# A nanobody against a bacterial DUF5615 protein

The target is a bacterial protein containing a DUF5615 domain; the sequence used may be only one domain of it.

Target sequence: MKLLFDENLSPKLVAALADVFPDSAHVDRAGLGSANDGTVWEYAREHGFTLVSKDSDFHEKSFLHGYPPKVIWIKRGNCTNKQIEMILRNKAEHIQAMINDPDAAFLILL

Starting nanobody: QVQLVESGGGSVQAGGSLRLSCAASGRTFDIHFTAWFRQAPGKERENVAVIAMFGGFTYYAESVKGRFTISRDNAKNTVYLQMNSLKPEDTAVYYCAASSSLTLKLKSTDQWDYWGQGTQVTVSS

This is the structural model for those sequences.
Amino acid sequence: MKLLFDENLSPKLVAALADVFPDSAHVDRAGLGSANDGTVWEYAREHGFTLVSKDSDFHEKSFLHGYPPKVIWIKRGNCTNKQIEMILRNKAEHIQAMINDPDAAFLILL
Amino acid sequence: QVQLVESGGGSVQAGGSLRLSCAASGRTFDIHFTAWFRQAPGKERENVAVIAMFGGFTYYAESVKGRFTISRDNAKNTVYLQMNSLKPEDTAVYYCAASSSLTLKLKSTDQWDYWGQGTQVTVSS
């Protein structure tokens, strides 16, 4: 189960969560640190990643090709990097179930 | 309780456009996803488009990509389906549906907690 963390999340999450989400990456390490949302989306689709984003604004993100990739949205305001790590760790079984469900496309984490 | 009311249906010639509205009332802040479904006579109800009520996620069925656009106006508690380049095979009753689930499933209808009454769209050749 591999996650791709977008630019609004700490790259340290990759190592911190390697026990539950091995082979995860951050867009900065993939050379996508300044790439637009469409390019990140295509990379995730091509490489079998589930996208993870934290976005408190209601910005439209278009998925022109639909599912895949699967998307996880962390809908939490003012969170520390440690709080984000704990959210993902505490929900790891739900995330893994969602990733493994061929019908599931999107998960909101509160 | 959430109530959904569709409007904007009607008859149109092939190639025409319609805009459907789904007005929501009640406890709408618990709604995470809104979708349009459609059902043609003798067919199963099918997902047409989905929008997340938070963030920018949208989904479209392959048969409508590039022709239909789902959007929302959260201040009015309303979700829209702009249908362009309509074809006779788009003829159906269109239903608005809403879900309080944190997980979106694209094929399942079980997650959709609230449904509107439906609005007829008829596309003649």
């Amino acid at each position: 189960m591999k996650l791709l963390f977008d630019e609004n999340l700490s790259p340290k999450l990759v190592a911190a969560l390697a026990d539950v989400f091995p082979d995860s990456a951050h867009v900065d390490r993939a050379g996508l640190g300044s790439a637009n949302d469409g390019t990140v989306w295509e990379y995730a689709r091509e490489h079998g990643f589930t996208l993870v984003s934290k976005d408190s604004d209601f910005h439209e993100k278009s998925f022109l090709h639909g599912y895949p990739p699967k998307v996880i949205w962390i809908k939490r305001g003012n969170c520390t990097n440690k709080q984000i790590e704990m959210i993902l760790r505490n929900k790891a079984e739900h995330i893994q179930a969602m990733i493994n469900d061929p019908d599931a496309a999107f998960l909101i984490l509160l | 309780q959430v109530q959904l009311v569709e409007s904007g249906g009607g008859s149109v010639q092939a190639g025409g456009s319609l805009r459907l509205s789904c007005a929501a009332s009640g406890r709408t802040f618990d709604i995470h996803f809104t979708a349009w479904f459609r059902q043609a006579p003798g067919k199963e109800r099918e997902n047409v488009a989905v929008i997340a009520m938070f963030g920018g996620f949208t989904y479209y069925a392959e048969s409508v990509k590039g022709r239909f656009t789902i959007s929302r106006d959260n201040a009015k508690n309303t979700v829209y389906l702009q249908m362009n380049s309509l074809k006779p095979e788009d003829t159906a009753v269109y239903y608005c549906a809403a879900s309080s689930s944190l997980t979106l499933k694209l094929k399942s209808t079980d997650q959709w907690d609230y449904w509107g009454q439906g609005t007829q769209v008829t596309v003649s050749s």

The site comprises a strand running from target Ala105 to Ile108, the acidic loop before it, and a neighboring stretch around Phe63, Trp73 and Lys75. All three of the nanobody's binding loops, CDR1 to CDR3, touch it. Numbering is sequential along each chain and follows no antibody scheme.

Every structure and outcome here is computed, by comparing predicted interfaces, and none is measured. Each round mutates the incumbent, the best design so far, and is judged against it.

## The strand and its surroundings

Round 1 combines Phe57Val and Leu104Asn and gives a large predicted loss. In the starting design, binder Phe57 rests on target Phe63 and Phe106, while binder Leu104 covers Phe106 and forms backbone hydrogen bonds with the strand. The variant cannot be placed confidently. Both mutations withdraw nonpolar surface from target Phe106, a plausible cause, though their effects cannot be separated.

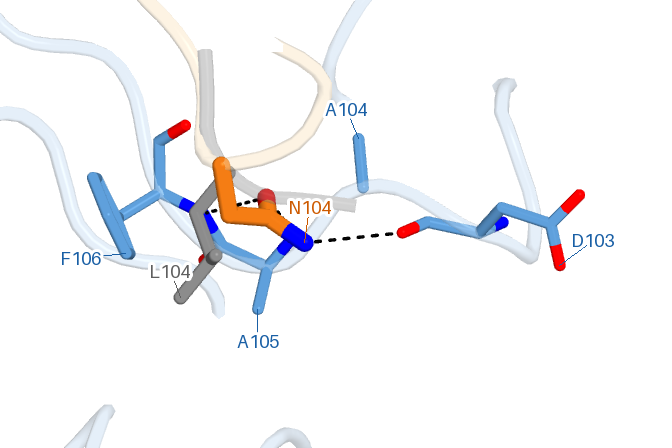
Leu104Asn beside target Ala105 and Phe106, with the old side chain gray, the new one orange and target residues blue. Each close-up shows one of several predicted models, with close polar atoms joined by dashes; only those that persist from model to model count as bonds in the text.

Round 2, with His32Asn, Thr58Ile and Thr103Ile, comes out ahead in the prediction. Binder Asn32 keeps the histidine's contact with target Ile108. Where the threonines only grazed the target, Ile58 lies against its Leu64 and makes a backbone hydrogen bond with Phe63, and Ile103 settles on Met98, Ala104 and Leu107. Swapping hydroxyls for hydrocarbon probably suits these nonpolar neighbors. All three mutations are carried forward.

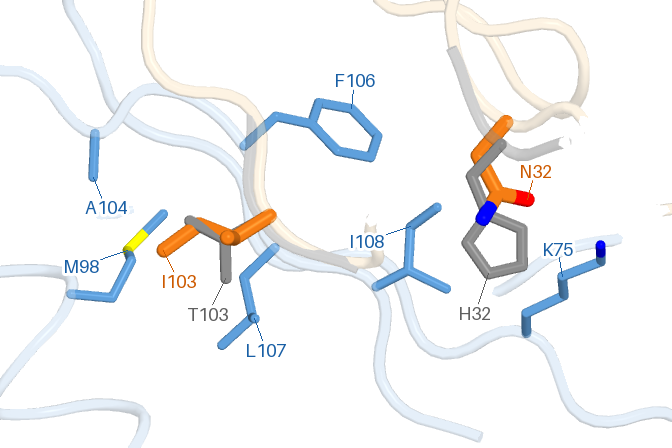
Thr103Ile and His32Asn with target Lys75, Met98, Ala104, Leu107 and Ile108.

## CDR2 and the aromatic patch

Gly56Arg and Phe57Trp bring a predicted gain in round 3. Glycine hardly reached the target, whereas arginine lies along its His59 and Glu60. The broader tryptophan ring spans target Phe63, Ala105 and Phe106, where the incumbent's phenylalanine met only Phe106. Elsewhere, binder Asn32 gains a hydrogen bond to target Lys75, and Ile58 leaves target Leu64. Either larger side chain may help, and both are kept.

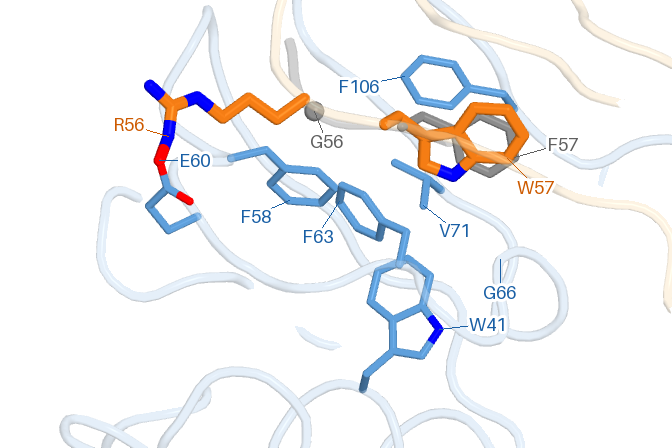
Phe57Trp and Gly56Arg among target Phe58, Glu60, Phe63 and Phe106.

Round 4 pairs Trp57Tyr with Leu104Ala and falls far behind in the prediction. Both original residues lean on target Phe106, and with smaller replacements no reliable arrangement emerges. As in round 1, the two positions change together, so either or both could be responsible.

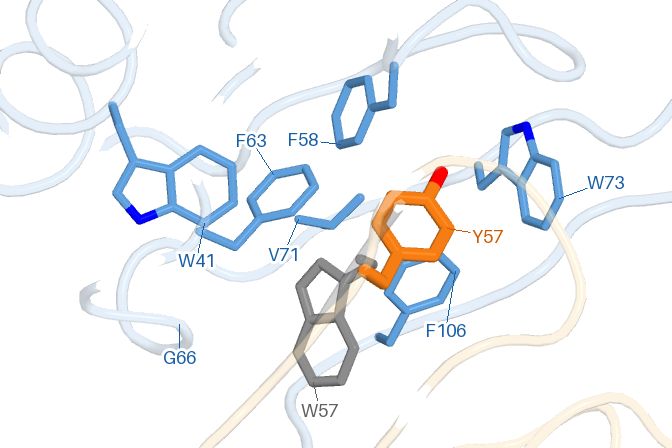
Trp57Tyr, laid onto the earlier design's pose, near target Phe63, Trp73 and Phe106.

In round 5, Phe54Glu alone yields a predicted gain. The phenylalanine lay on target Trp73, but the glutamate makes no lasting contact. Instead, binder Met53 now nestles against target Phe63, Trp73 and Phe106, while Arg56 loses target His59 and Ser108 loses a backbone hydrogen bond to target Asp103. The benefit seems indirect: removing the ring may let methionine fill the aromatic patch. This design becomes the incumbent.

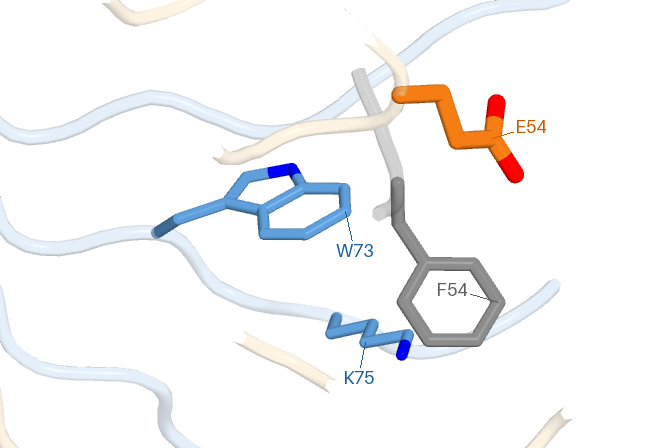
Phe54Glu beside target Trp73 and Lys75.

## The flanks of the strand and the loop around Phe63

Tyr59Trp with Ile103Ala, in round 6, comes out behind in the prediction. Tryptophan sits more fully on target Gly66 and Tyr67 than tyrosine did, but alanine is too short to keep isoleucine's contacts with target Met98, Ala104 and Leu107. The lost nonpolar packing may outweigh the addition.

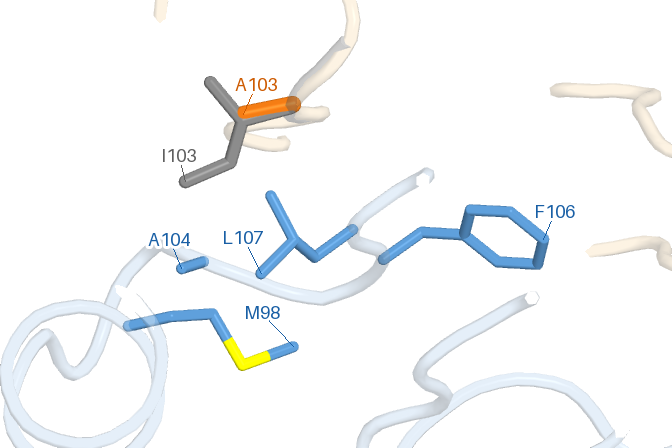
Ile103Ala facing target Met98, Ala104 and Leu107.

Round 7 introduces Asn32Leu, Arg56Tyr and Ile58Leu, for a predicted loss. In the incumbent, binder Arg56 forms salt bridges with target Asp55 and Glu60 and hydrogen bonds to the backbone of Lys61 and Phe63. Uncharged tyrosine merely rests on target Phe58 and Lys61. Binder Leu32 cannot hydrogen-bond to target Lys75, and Leu58 gives up target Leu64 and the backbone bond to Phe63. Any of these losses could contribute.

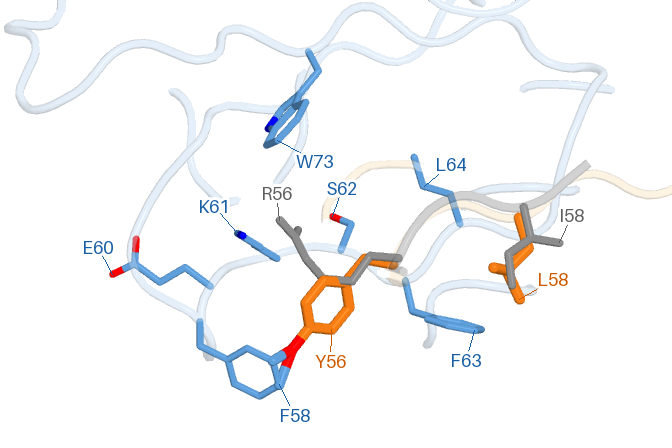
Arg56Tyr and Ile58Leu along target Phe58 and Glu60 to Leu64.

Leu102Phe leaves the prediction essentially level in round 8. Like leucine, phenylalanine lies on target Ile108 and Leu110 and makes a backbone hydrogen bond with Ile108. The position appears to accept a ring without profiting from it, and the incumbent stays.

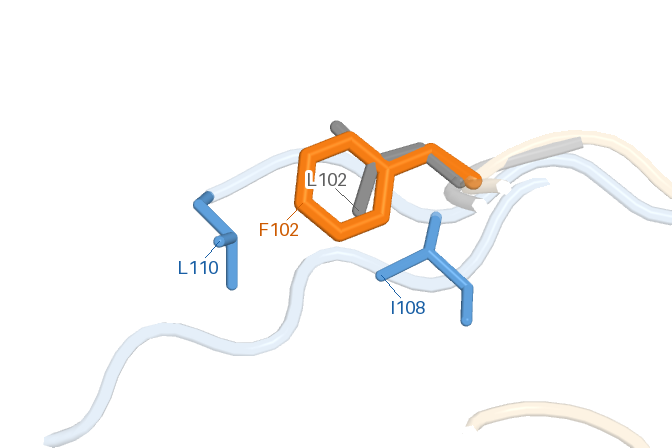
Leu102Phe against target Ile108 and Leu110.

A predicted loss follows Arg56Met and Ser101Tyr in round 9. Methionine reaches target Lys61 and Trp73 but cannot reproduce arginine's salt bridges, and binder Met53, Trp57 and Ile58 all lose contacts with target Phe63. Neither serine nor tyrosine at binder position 101 engages the target steadily, so arginine's removal is the likelier cause.

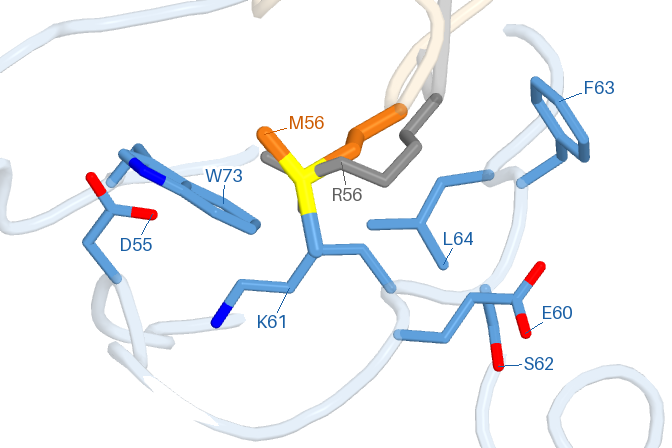
Arg56Met near target Asp55, Glu60, Lys61 and Trp73.

## CDR3 near Tyr67, and its neighbors in CDR2

Round 10 tests Leu106Phe, which comes out behind in the prediction. The new ring keeps leucine's packing on target Tyr67 and Ala105 and its backbone bond with Asp103, so local contacts do not explain the result. Farther away, binder Arg56 loses its salt bridge to target Glu60, and Trp57 leaves target Phe63. The added bulk may shift how the nanobody sits.

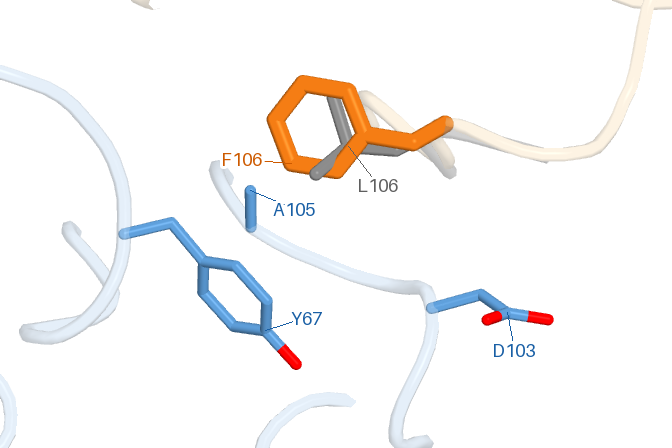
Leu106Phe with target Tyr67, Asp103 and Ala105.

Arg56Thr and Leu106Thr produce a large predicted loss in round 11. Binder Thr56, short and neutral, trades arginine's whole network for a contact with target His59. Thr106 gains a hydrogen bond to target Tyr67 but no longer covers Ala105, and binder Met53 leaves the aromatic patch. New hydrogen bonds, including two in CDR2, apparently do not compensate.

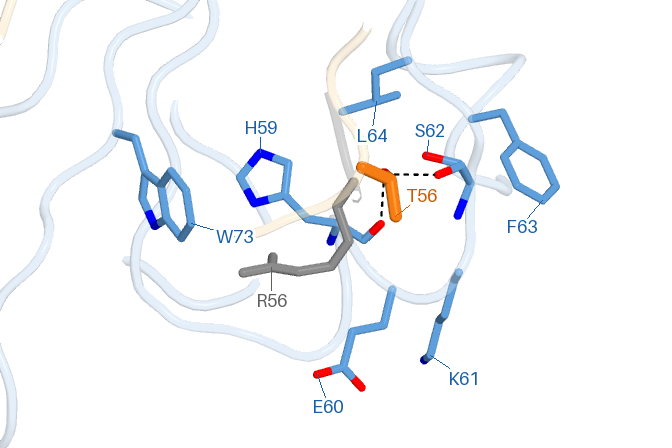
Arg56Thr beside target His59, Glu60 and Lys61.

Round 12, Ile58Met with Lys107His, trails the incumbent in the prediction. Histidine adds hydrogen bonds to target Asp103, which lysine only lay against. Methionine touches target Phe63 but loses isoleucine's backbone bonds to Phe63 and Gly66 and its packing on Leu64. Binder Arg56 also parts from target Asp55. Isoleucine's branching close to the backbone may help hold CDR2 in position.

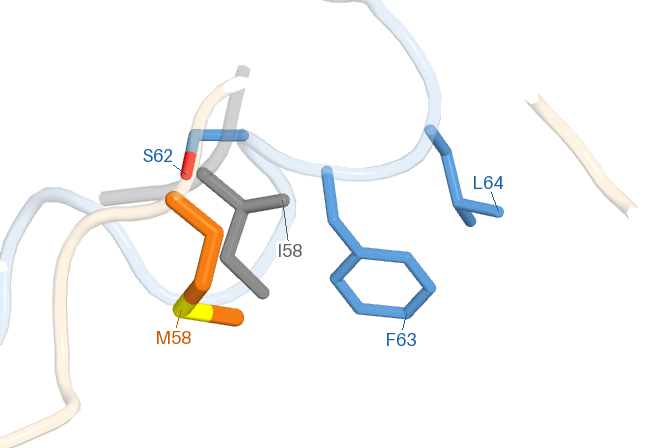
Ile58Met next to target Ser62, Phe63 and Leu64.

## Side chains along the strand

With Tyr59Ser, Leu104Ala and Leu106Arg, round 13 lands far behind in the prediction. Binder position 59 is marginal before and after. Alanine and arginine preserve the backbone hydrogen bonds, but alanine no longer covers target Phe106, and arginine abandons target Tyr67 and Ala105. Binder Met53 also leaves its patch. Backbone pairing seems insufficient without nonpolar packing around it.

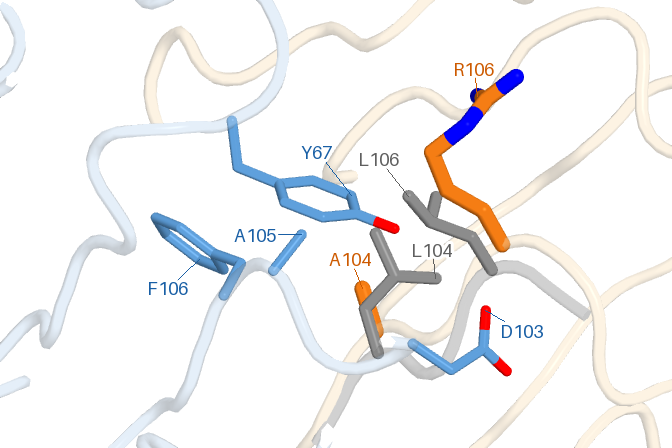
Leu104Ala and Leu106Arg with target Tyr67, Asp103, Ala105 and Phe106.

Leu104Tyr by itself causes a large predicted loss in round 14. The backbone bonds survive, but tyrosine rests on target Ala105 instead of Phe106. Binder Met53 loses target Phe63, and Arg56 loses its salt bridge to target Asp55. Together with the asparagine and alanine variants, this suggests that leucine's particular size and shape suit the space over target Phe106.

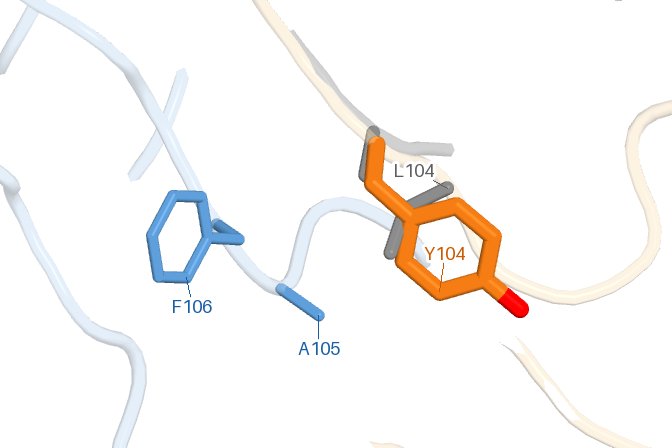
Leu104Tyr over target Ala105 and Phe106.

Round 15 makes Phe33Gln and Leu102Lys, and the predicted loss is large. Binder Phe33 covered target Phe106 and Ile108, whereas glutamine only brushes Phe106. Lysine retains leucine's contacts but brings a charge beside nonpolar target Ile108 and Leu110. Binder Arg56 loses both salt bridges as well. Either polar substitution could be unsettling the interface.

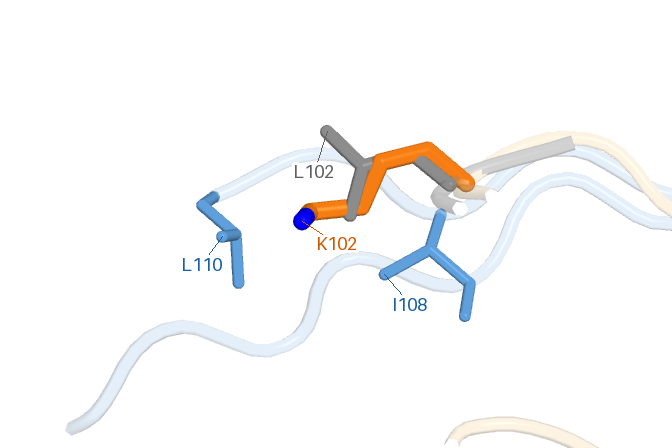
Leu102Lys beside target Ile108 and Leu110.

Asn32Asp, Arg56Glu and Leu102Tyr come out far behind in the prediction in round 16. Aspartate turns the hydrogen bond with target Lys75 into a salt bridge, while tyrosine keeps its backbone bond but loses packing on target Ile108. Glutamate forfeits arginine's network and scarcely meets the target, and binder Met53 leaves the aromatic patch. Repulsion from target Asp55 and Glu60 is a likely contributor.

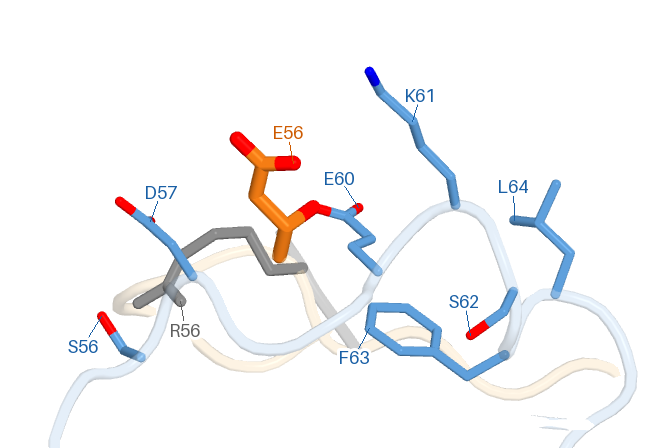
Arg56Glu near target Ser56, Asp57, Glu60 and Phe63.

## The assembled interface

The best design is that of round 5, carrying His32Asn, Phe54Glu, Gly56Arg, Phe57Trp, Thr58Ile and Thr103Ile. It comes out far ahead of the starting nanobody in the prediction, with a confidently modelled interface.

Final sequence: QVQLVESGGGSVQAGGSLRLSCAASGRTFDINFTAWFRQAPGKERENVAVIAMEGRWIYYAESVKGRFTISRDNAKNTVYLQMNSLKPEDTAVYYCAASSSLILKLKSTDQWDYWGQGTQVTVSS

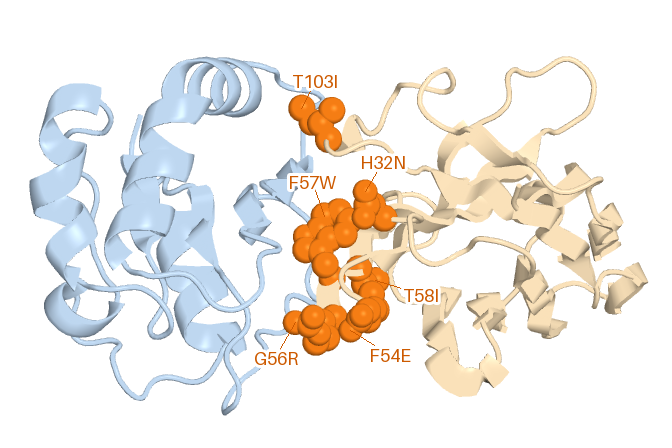
The whole final complex, with the target pale blue, the binder pale orange and side chains that differ from the start as orange spheres.

The predictions favor a CDR3 that pairs its backbone with the target strand and surrounds it with nonpolar side chains: leucine or phenylalanine at 102, isoleucine at 103, and leucine at 104 and 106. Target Phe106 is the hub, met by binder Phe33, Met53, Trp57 and Leu104. Binder position 56 appears to need a long, positive side chain for target Asp55 and Glu60, with Ile58 securing the adjoining loop. At position 54, glutamate is favored over phenylalanine despite making no steady contact.

The changes to avoid are small or polar replacements around target Phe106, aromatic rings at binder positions 104 and 106, and neutral or acidic residues at 56. Many of these preferences are inferred from combined mutations; only those at 54, 102, 104 and 106 have support from single ones.